Nanobody variants against a Burkholderiales Cro/CI family transcriptional regulator

A leucine on a helix, flanked by a histidine and an isoleucine, sat at the centre of the site on this Cro/CI family transcriptional regulator from Burkholderiales. Acidic residues and a proline-rich loop lay around it. All structures and effects on binding described here were computed from models, not measured.

Target sequence: MTNKTANQFIDAFGGTTAVARLLNIKAPSVHGWRGESRTVYDIPEDKLIRLAPMAEARGIATRKELRPDDWHLIWPELAPQEAPIPVETTPPCAHHIER

Starting nanobody (VHH), numbered sequentially like the target: EVQLVESGGGLVQPGGSLTLSCAASGFTIINSQMAWYRQAPGKKRELVAYITSSGGIRYMKSVKGRFTISRDNAKNSVYLQMNSLRAEDTAVYYCAALDLERKILYWGQGTLVTVSS

Predicted complex (target, then binder):
């Protein structure tokens, strides 16, 4: 979990307009998430999930912190395991068939 | 050996219903998080729904209210009831299990669902 407010989280991305551009939504929608008592978890869940990889890349918050109960299901490529997680962009290789 | 075997896919008309089943073997699902994913041609595999070992449930926005995930620990199986099917639900559906003890994510082979007139 993270202790960031919604305001702190949005400002870490560069503010309301910056977040709206990242999500390709209107700035008033993002502004509606802000508030004196709002936490990061008051941001709509689908929007928070979309922001989470970028937040982690920028050092704002980790995907585990933002989704502690289900982050491995949302991002199965991050699951701790001894074998690789199947990746959706790696179909059976066509040239493998010809070997 | 751990296996997840999906069944129940097929061809259905828009507005129709299907029930997908996933039978697990080689482990018991009681301590696992169980999920359904789907992959349409040319698209990334996406999480459709999950059910935790404690019964917590989440659905992706586009299927909420139409799909129902459930588990039956006694039958070592998980289900996806799909109602009010649409063309955009056409995909290969995969069962997955996250074994929290072993920390391994297991995948089924997939079952094809085609929603077409």
């Amino acid at each position: 979990m993270t202790n960031k407010t919604a305001n702190q989280f949005i400002d870490a991305f560069g503010g309301t307009t910056a977040v709206a551009r990242l999500l390709n939504i209107k700035a008033p929608s993002v502004h509606g998430w802000r508030g004196e008592s709002r936490t990061v978890y008051d941001i709509p869940e689908d929007k928070l999930i979309r922001l989470a990889p970028m937040a982690e890349a920028r050092g704002i918050a980790t995907r585990k912190e933002l989704r502690p109960d289900d982050w491995h299901l949302i991002w199965p490529e991050l699951a701790p395991q001894e074998a690789p997680i199947p990746v959706e962009t790696t179909p059976p290789c066509a040239h493998h068939i010809e070997r | 050996e751990v296996q997840l075997v999906e069944s129940g896919g097929g061809l259905v008309q828009p507005g129709g219903s299907l029930t997908l089943s996933c039978a697990a073997s080689g482990f018991t699902i009681i301590n696992s998080q169980m999920a359904w994913y789907r992959q349409a041609p040319g698209k990334k595999r996406e999480l459709v729904a999950y059910i935790t070992s404690s019964g917590g449930i989440r659905y992706m926005k586009s299927v909420k209210g139409r799909f129902t995930i459930s588990r039956d620990n006694a039958k070592n199986s998980v289900y996806l009831q799909m109602n009010s099917l649409r063309a955009e639900d056409t995909a290969v559906y995969y069962c997955a299990a996250l074994d929290l003890e072993r920390k391994i994510l297991y995948w089924g082979q997939g079952t094809l669902v085609t929603v077409s007139s």

At the start, binder Gln33, Tyr50 and Leu98 gathered around that leucine, target Leu73, while binder Arg58 and Lys61 formed salt bridges with target Glu45 and Asp46. Each candidate was made from and compared with the template, meaning the best design so far.

Candidate 1 had tyrosine in place of Arg58 in CDR2, and the predicted consequence was greatly weakened binding. The arginine had paired with target Glu45, despite lying near the like-charged target Arg67. The variant could not be placed reliably, but a neutral tyrosine cannot make that salt bridge, which may explain the loss. The starting design remained the template.

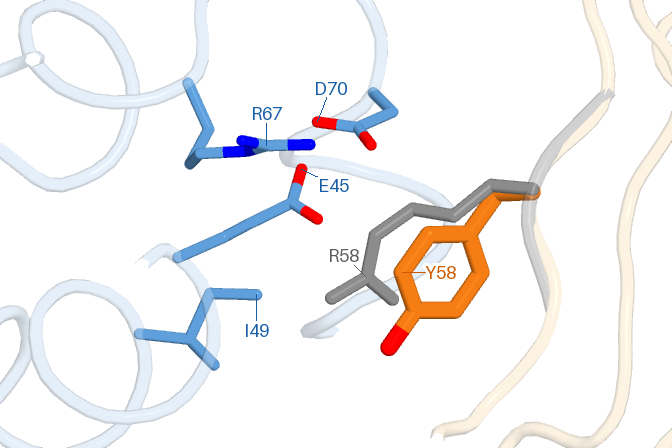
Tyrosine (new, orange) in place of Arg58 (old, gray), overlaid on the template's pose, with target Glu45, Ile49, Arg67 and Asp70 in blue. The close-ups each come from a single predicted structure, whose polar contacts are dashed; a bond that most other predictions lack is treated as absent in the text.

Candidate 2, with isoleucine in place of Ala35 in CDR1 and arginine in place of Lys103 in CDR3, was checked in silico and looked like a downgrade. The old residues had only grazed target Leu73 and Pro80, respectively, and no dependable model of the new complex emerged. A branched isoleucine might have crowded Leu73, but the two effects could not be separated. Neither mutation was kept.

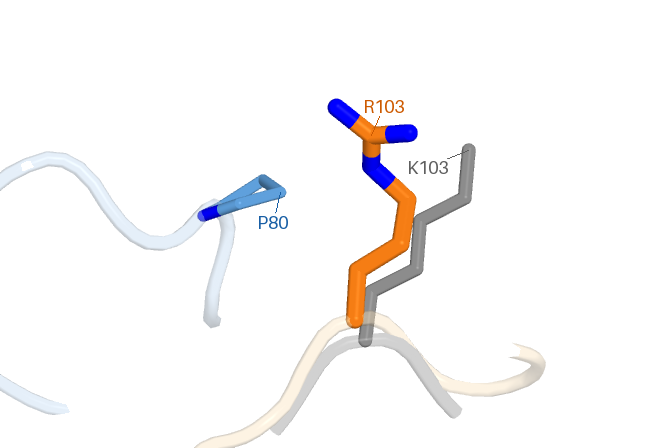
Arginine in place of Lys103, overlaid on the template's pose beside target Pro80.

When tryptophan in place of Tyr50 and proline in place of Arg58 were introduced into CDR2 for candidate 3, the computed verdict was severe impairment. Tyr50 had hydrogen-bonded to target Asp70 and rested against Asp70 and Leu73. The new contacts were uncertain. Proline removed the charge facing target Glu45 and could also have disturbed the binder's backbone, so the result said little about tryptophan itself. The template stayed.

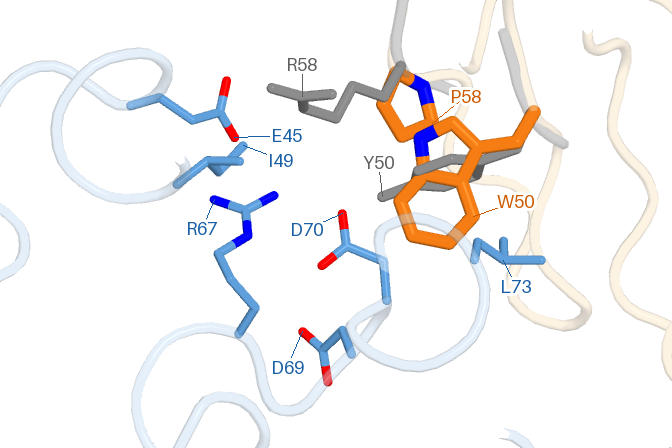
Tryptophan in place of Tyr50 and proline in place of Arg58, overlaid on the template's pose near target Glu45, Arg67, Asp70 and Leu73.

With tyrosine in place of Leu98 in CDR3, the predicted affinity of candidate 4 went up. Leucine had leaned on target His72 and Leu73, whereas tyrosine lay against His72 and hydrogen-bonded to it. An aromatic ring with a polar tip plausibly suited the histidine better. The binder also shifted, bringing its Ala35 onto Leu73, while its Leu47 left target Ile74 and its Lys61 moved away from both target Asp46 and the like-charged target Lys47. This became the template.

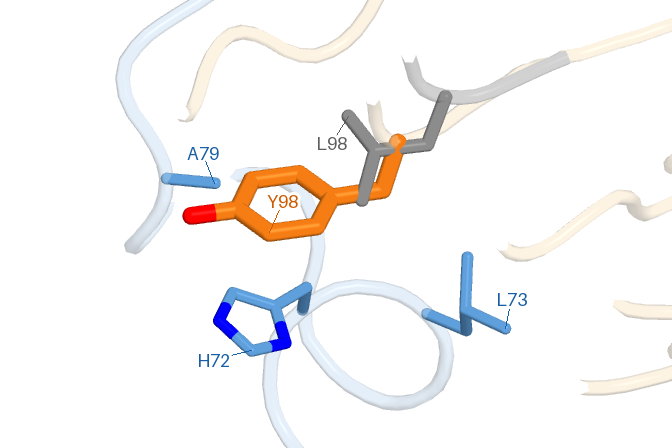
Tyrosine in place of Leu98, with target His72, Leu73 and Ala79.

Candidate 5 was evaluated with tyrosine in place of Ser32 and asparagine in place of Gln33, both in CDR1, and the computed call was favorable. Position 32 made no lasting contact in either form. Gln33 had hydrogen-bonded to the backbone of target Asp69; the shorter asparagine bonded to target His72 instead and still touched Leu73. The pose moved, restoring binder Leu47 to target Ile74 and lifting binder Ala35 off Leu73. The new bond may have helped, though neither mutation was tested alone. Both were carried forward.

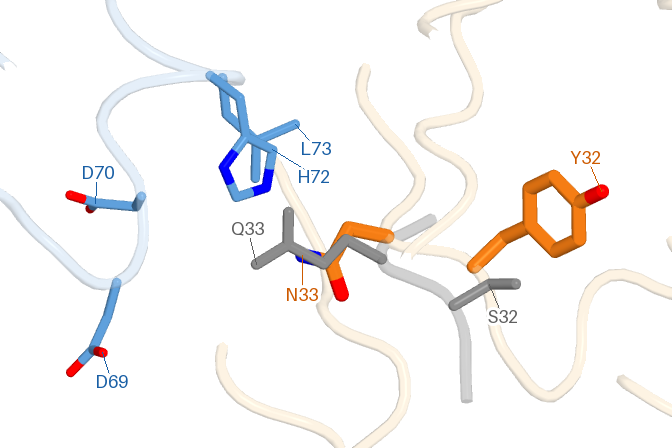
Asparagine in place of Gln33 and tyrosine in place of Ser32, with target Asp69, Asp70, His72 and Leu73.

Candidate 6, bearing serine in place of Tyr32 and leucine in place of Met34, was predicted to outperform the template. Neither CDR1 position held a steady contact with the target before or after, so the contacts did not explain the gain. It became the template, with position 32 back at serine.

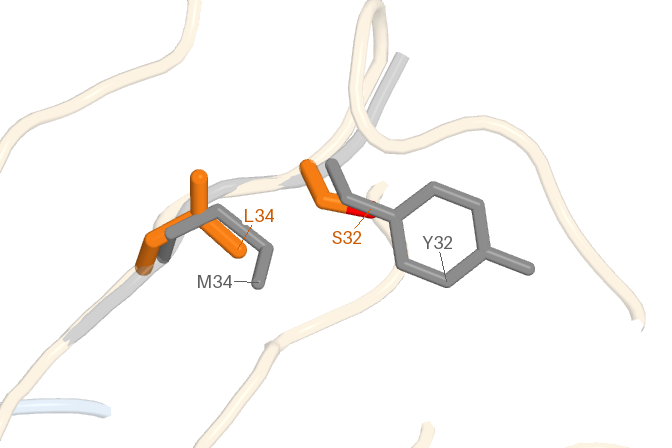
Serine in place of Tyr32 and leucine in place of Met34, with no target residue near enough to draw.

Candidate 7 had serine in place of Asn33 and tryptophan in place of Tyr50, and the modelled consequence was stronger binding. Serine kept the hydrogen bond to target His72 and the contact with Leu73, and also nestled against His72. Tryptophan, like tyrosine, bonded to target Asp70 and covered Asp70 and Leu73. Binder Ala35 and Leu47 now reached Leu73, and binder Thr52 met target Asp69, although binder Tyr37 lost touch with target Pro76. A smaller residue beside a larger ring may have fitted more closely around Leu73. The pair shared the credit and entered the template.

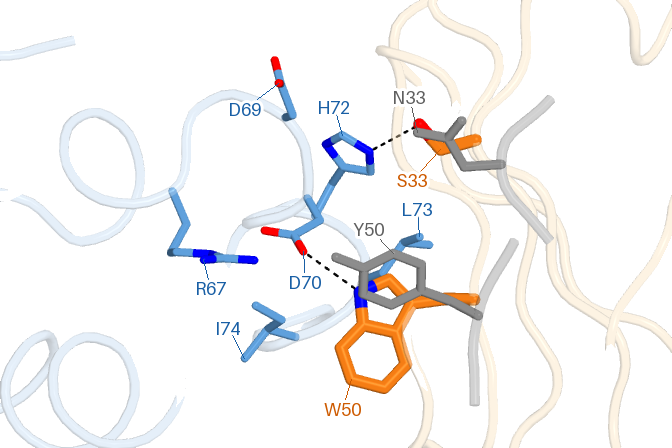
Tryptophan in place of Tyr50 and serine in place of Asn33, with target Asp69, Asp70, His72 and Leu73.

Checked in silico, candidate 8, with glycine in place of Lys103 and valine in place of Ile104 in CDR3, looked like a wash. Position 103 only brushed target Pro80 either way, and valine lay along target Pro80, Gln81 and Glu82 as isoleucine had. The smaller branched side chain apparently sufficed. Elsewhere, binder Ser53 no longer packed against target Asp69. The template was unchanged.

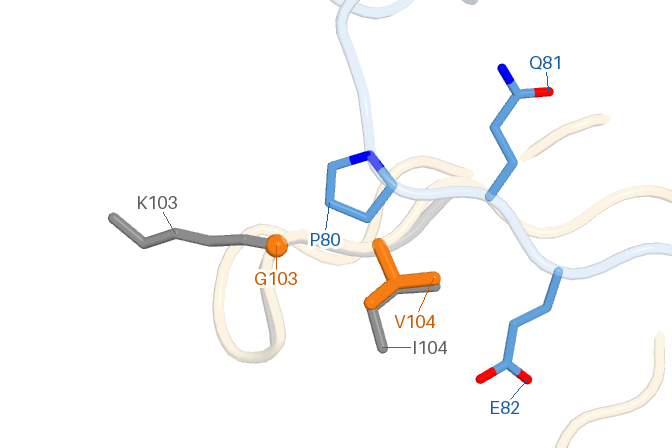
Valine in place of Ile104 and glycine in place of Lys103, with target Pro80, Gln81 and Glu82.

When candidate 9 introduced glutamate in place of Ala35 and histidine in place of Trp50, the predicted verdict was a large impairment. Both old residues had touched target Leu73, and the tryptophan had also bonded to Asp70. No trustworthy pose was found. A charge beside the nonpolar leucine, a smaller ring covering it, or both could have been responsible. The mutations were dropped.

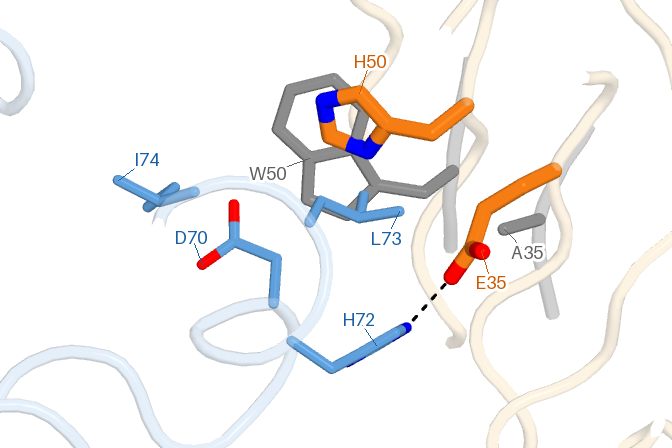
Histidine in place of Trp50 and glutamate in place of Ala35, with target Asp70, His72, Leu73 and Ile74.

With lysine in place of Ser54 in CDR2, the computed affinity of candidate 10 held steady. Serine had hydrogen-bonded to target Asp69, while lysine simply rested against it without forming a salt bridge. Binder Ser53 also lost a hydrogen bond to Asp69. The new packing may have offset these losses, or the bonds may have mattered little. The template kept serine.

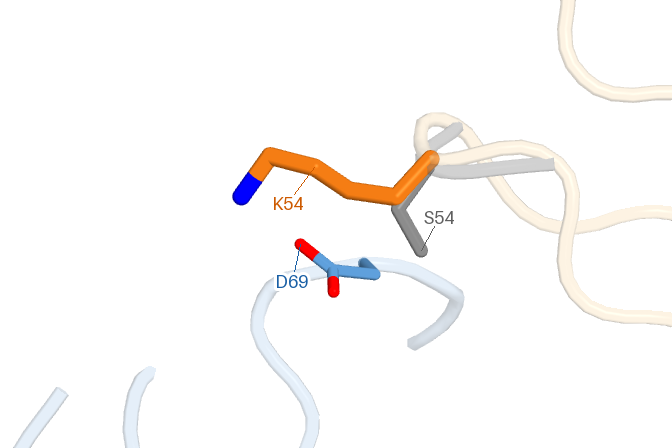
Lysine in place of Ser54, with target Asp69.

Candidate 11 was evaluated with aspartate in place of Ser53 and glycine in place of Arg58, and the predicted effect was strongly unfavorable. Ser53 had hydrogen-bonded to both the backbone and side chain of target Asp69, and Arg58 had paired with target Glu45. The binder took a different pose in which neither new residue held on to the target. Repulsion between the aspartates and loss of the salt bridge were both plausible causes. Neither mutation was retained.

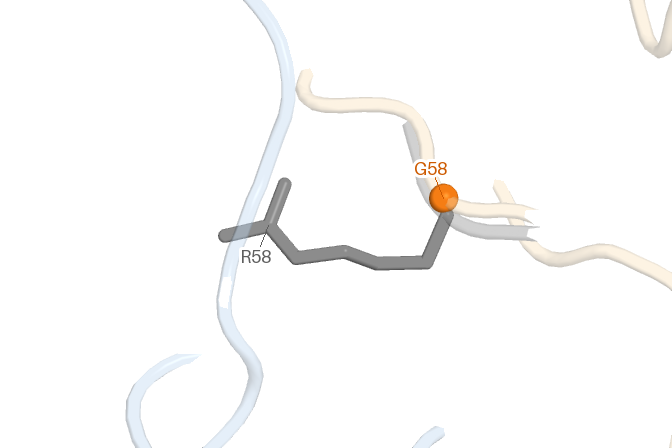
Glycine in place of Arg58, with the old binder overlaid on the new pose and no target residue near enough to draw.

Candidate 12, bearing lysine in place of Ser54 and asparagine in place of Tyr98, was predicted to fall far short of the template. Ser54 had bonded to target Asp69, and Tyr98 had lain against target His72 and Ala79; the variant's placement was unreliable. Since the lysine alone had been neutral, asparagine was the likelier cause, perhaps being too small and polar to cover His72 as leucine and tyrosine had. The template stood.

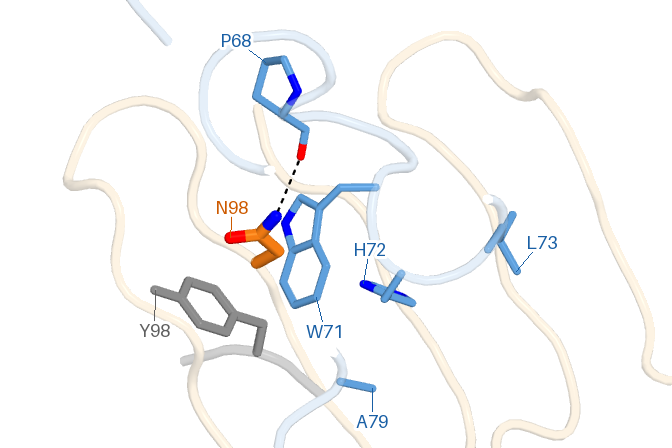
Asparagine in place of Tyr98, with target Trp71, His72, Leu73 and Ala79.

Candidate 13 had aspartate in place of Leu105 in CDR3, and the expected consequence was much weaker binding. The leucine had pressed against target Pro76 and Gln81, while its backbone hydrogen-bonded to those of target Pro80 and Glu82. The variant found no convincing pose. A carboxylate probably made a poor partner for the proline ring, particularly with acidic Glu82 nearby. Leucine was kept.

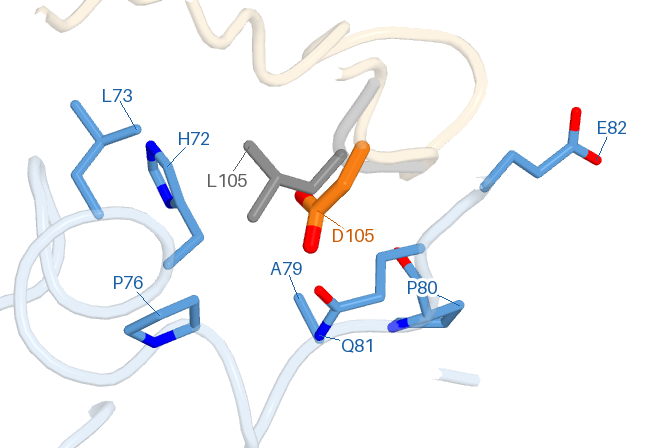
Aspartate in place of Leu105, overlaid on the template's pose near target Pro76, Pro80, Gln81 and Glu82.

Candidate 14, with lysine in place of Arg58, was checked in silico and looked about even with the template. Lysine gave up arginine's packing against target Glu45 but preserved the salt bridge, still close to target Arg67. Together with the large losses in every candidate lacking a basic residue here, this suggested that charge mattered more than shape. Arginine stayed in the template.

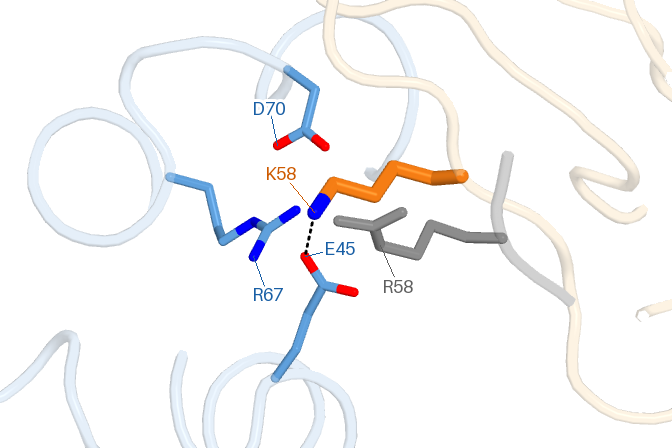
Lysine in place of Arg58, with target Glu45, Arg67 and Asp70.

When lysine in place of Trp50 was introduced for candidate 15, the computed verdict was major impairment. Lysine formed salt bridges with target Glu45 and Asp70 and still touched Asp70 and Leu73, but it brought a positive charge near target Arg67. Binder Ser33 also lost its hold on target His72, and binder Leu47 left Leu73. The added ion pairs apparently could not replace a broad aromatic face, and the mutation was not kept.

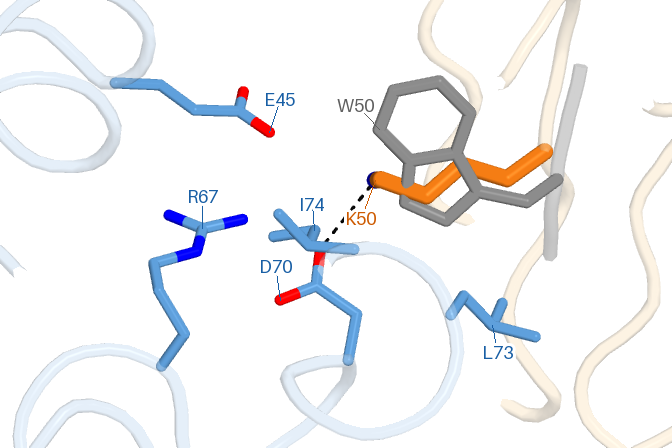
Lysine in place of Trp50, with target Glu45, Arg67, Asp70 and Leu73.

With isoleucine in place of Ser33, the predicted affinity of candidate 16 went down sharply. Serine had bonded to target His72 and touched His72 and Leu73; isoleucine met target Ile74 instead, in a shifted pose. Binder Ser53 lost its packing against target Asp69, and binder Trp107 its backbone bond to target Glu82. Unlike glutamine, asparagine and serine, the branched isoleucine offered no side-chain hydrogen bond and may have pushed the binder aside. Serine was retained.

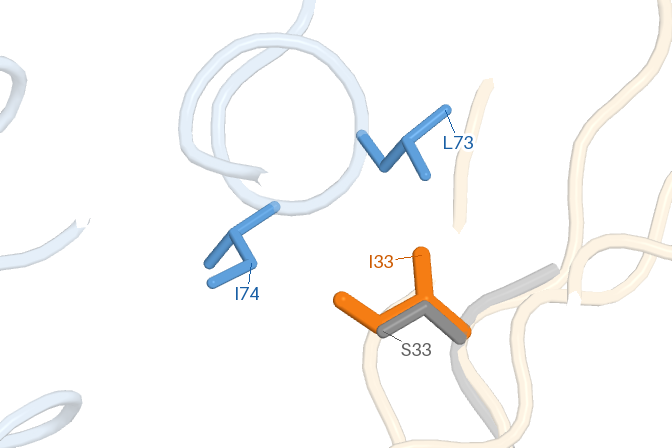
Isoleucine in place of Ser33, with the old binder overlaid on the new pose near target Leu73 and Ile74.

The best design overall was candidate 7, predicted to bind far better than the start, with a confidently modelled interface. It differed from the start in carrying Ser33, Leu34, Trp50 and Tyr98.

Final sequence: EVQLVESGGGLVQPGGSLTLSCAASGFTIINSSLAWYRQAPGKKRELVAWITSSGGIRYMKSVKGRFTISRDNAKNSVYLQMNSLRAEDTAVYYCAAYDLERKILYWGQGTLVTVSS

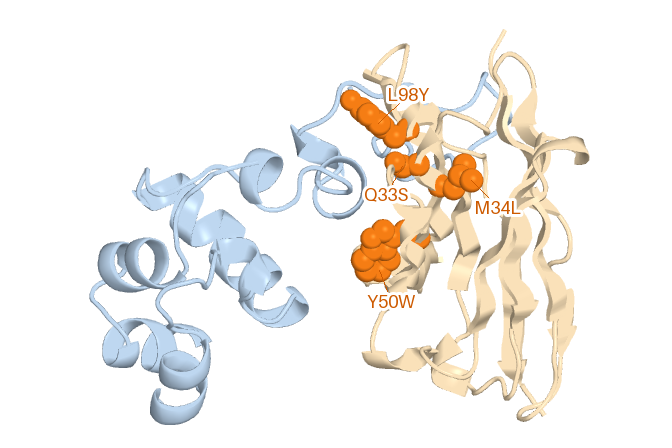
The whole final complex, with the target pale blue, the binder pale orange and the side chains that differ from the start as orange spheres.

The predictions favored a binder that enclosed target Leu73 and engaged the neighbouring His72. On the binder, that meant a large aromatic residue at 50 able to hydrogen-bond to target Asp70, a small polar residue at 33 and tyrosine at 98, supported by nonpolar Ala35 and Leu47. They also favored arginine or lysine at 58 facing target Glu45, and a hydrophobic residue at 105 against target Pro76, with the binder's backbone pairing along target Pro80 to Glu82. Binder positions 54, 103 and 104 tolerated the mutations tried.

The predictions argued against removing the charge at binder position 58, or placing lysine at 50, isoleucine at 33 or aspartate at 105. Less directly, since these came in pairs, they disfavored asparagine at 98, bulk or charge at 35 and an acid at 53. Despite the site's many acidic residues, extra positive charge in CDR2 brought no predicted gain.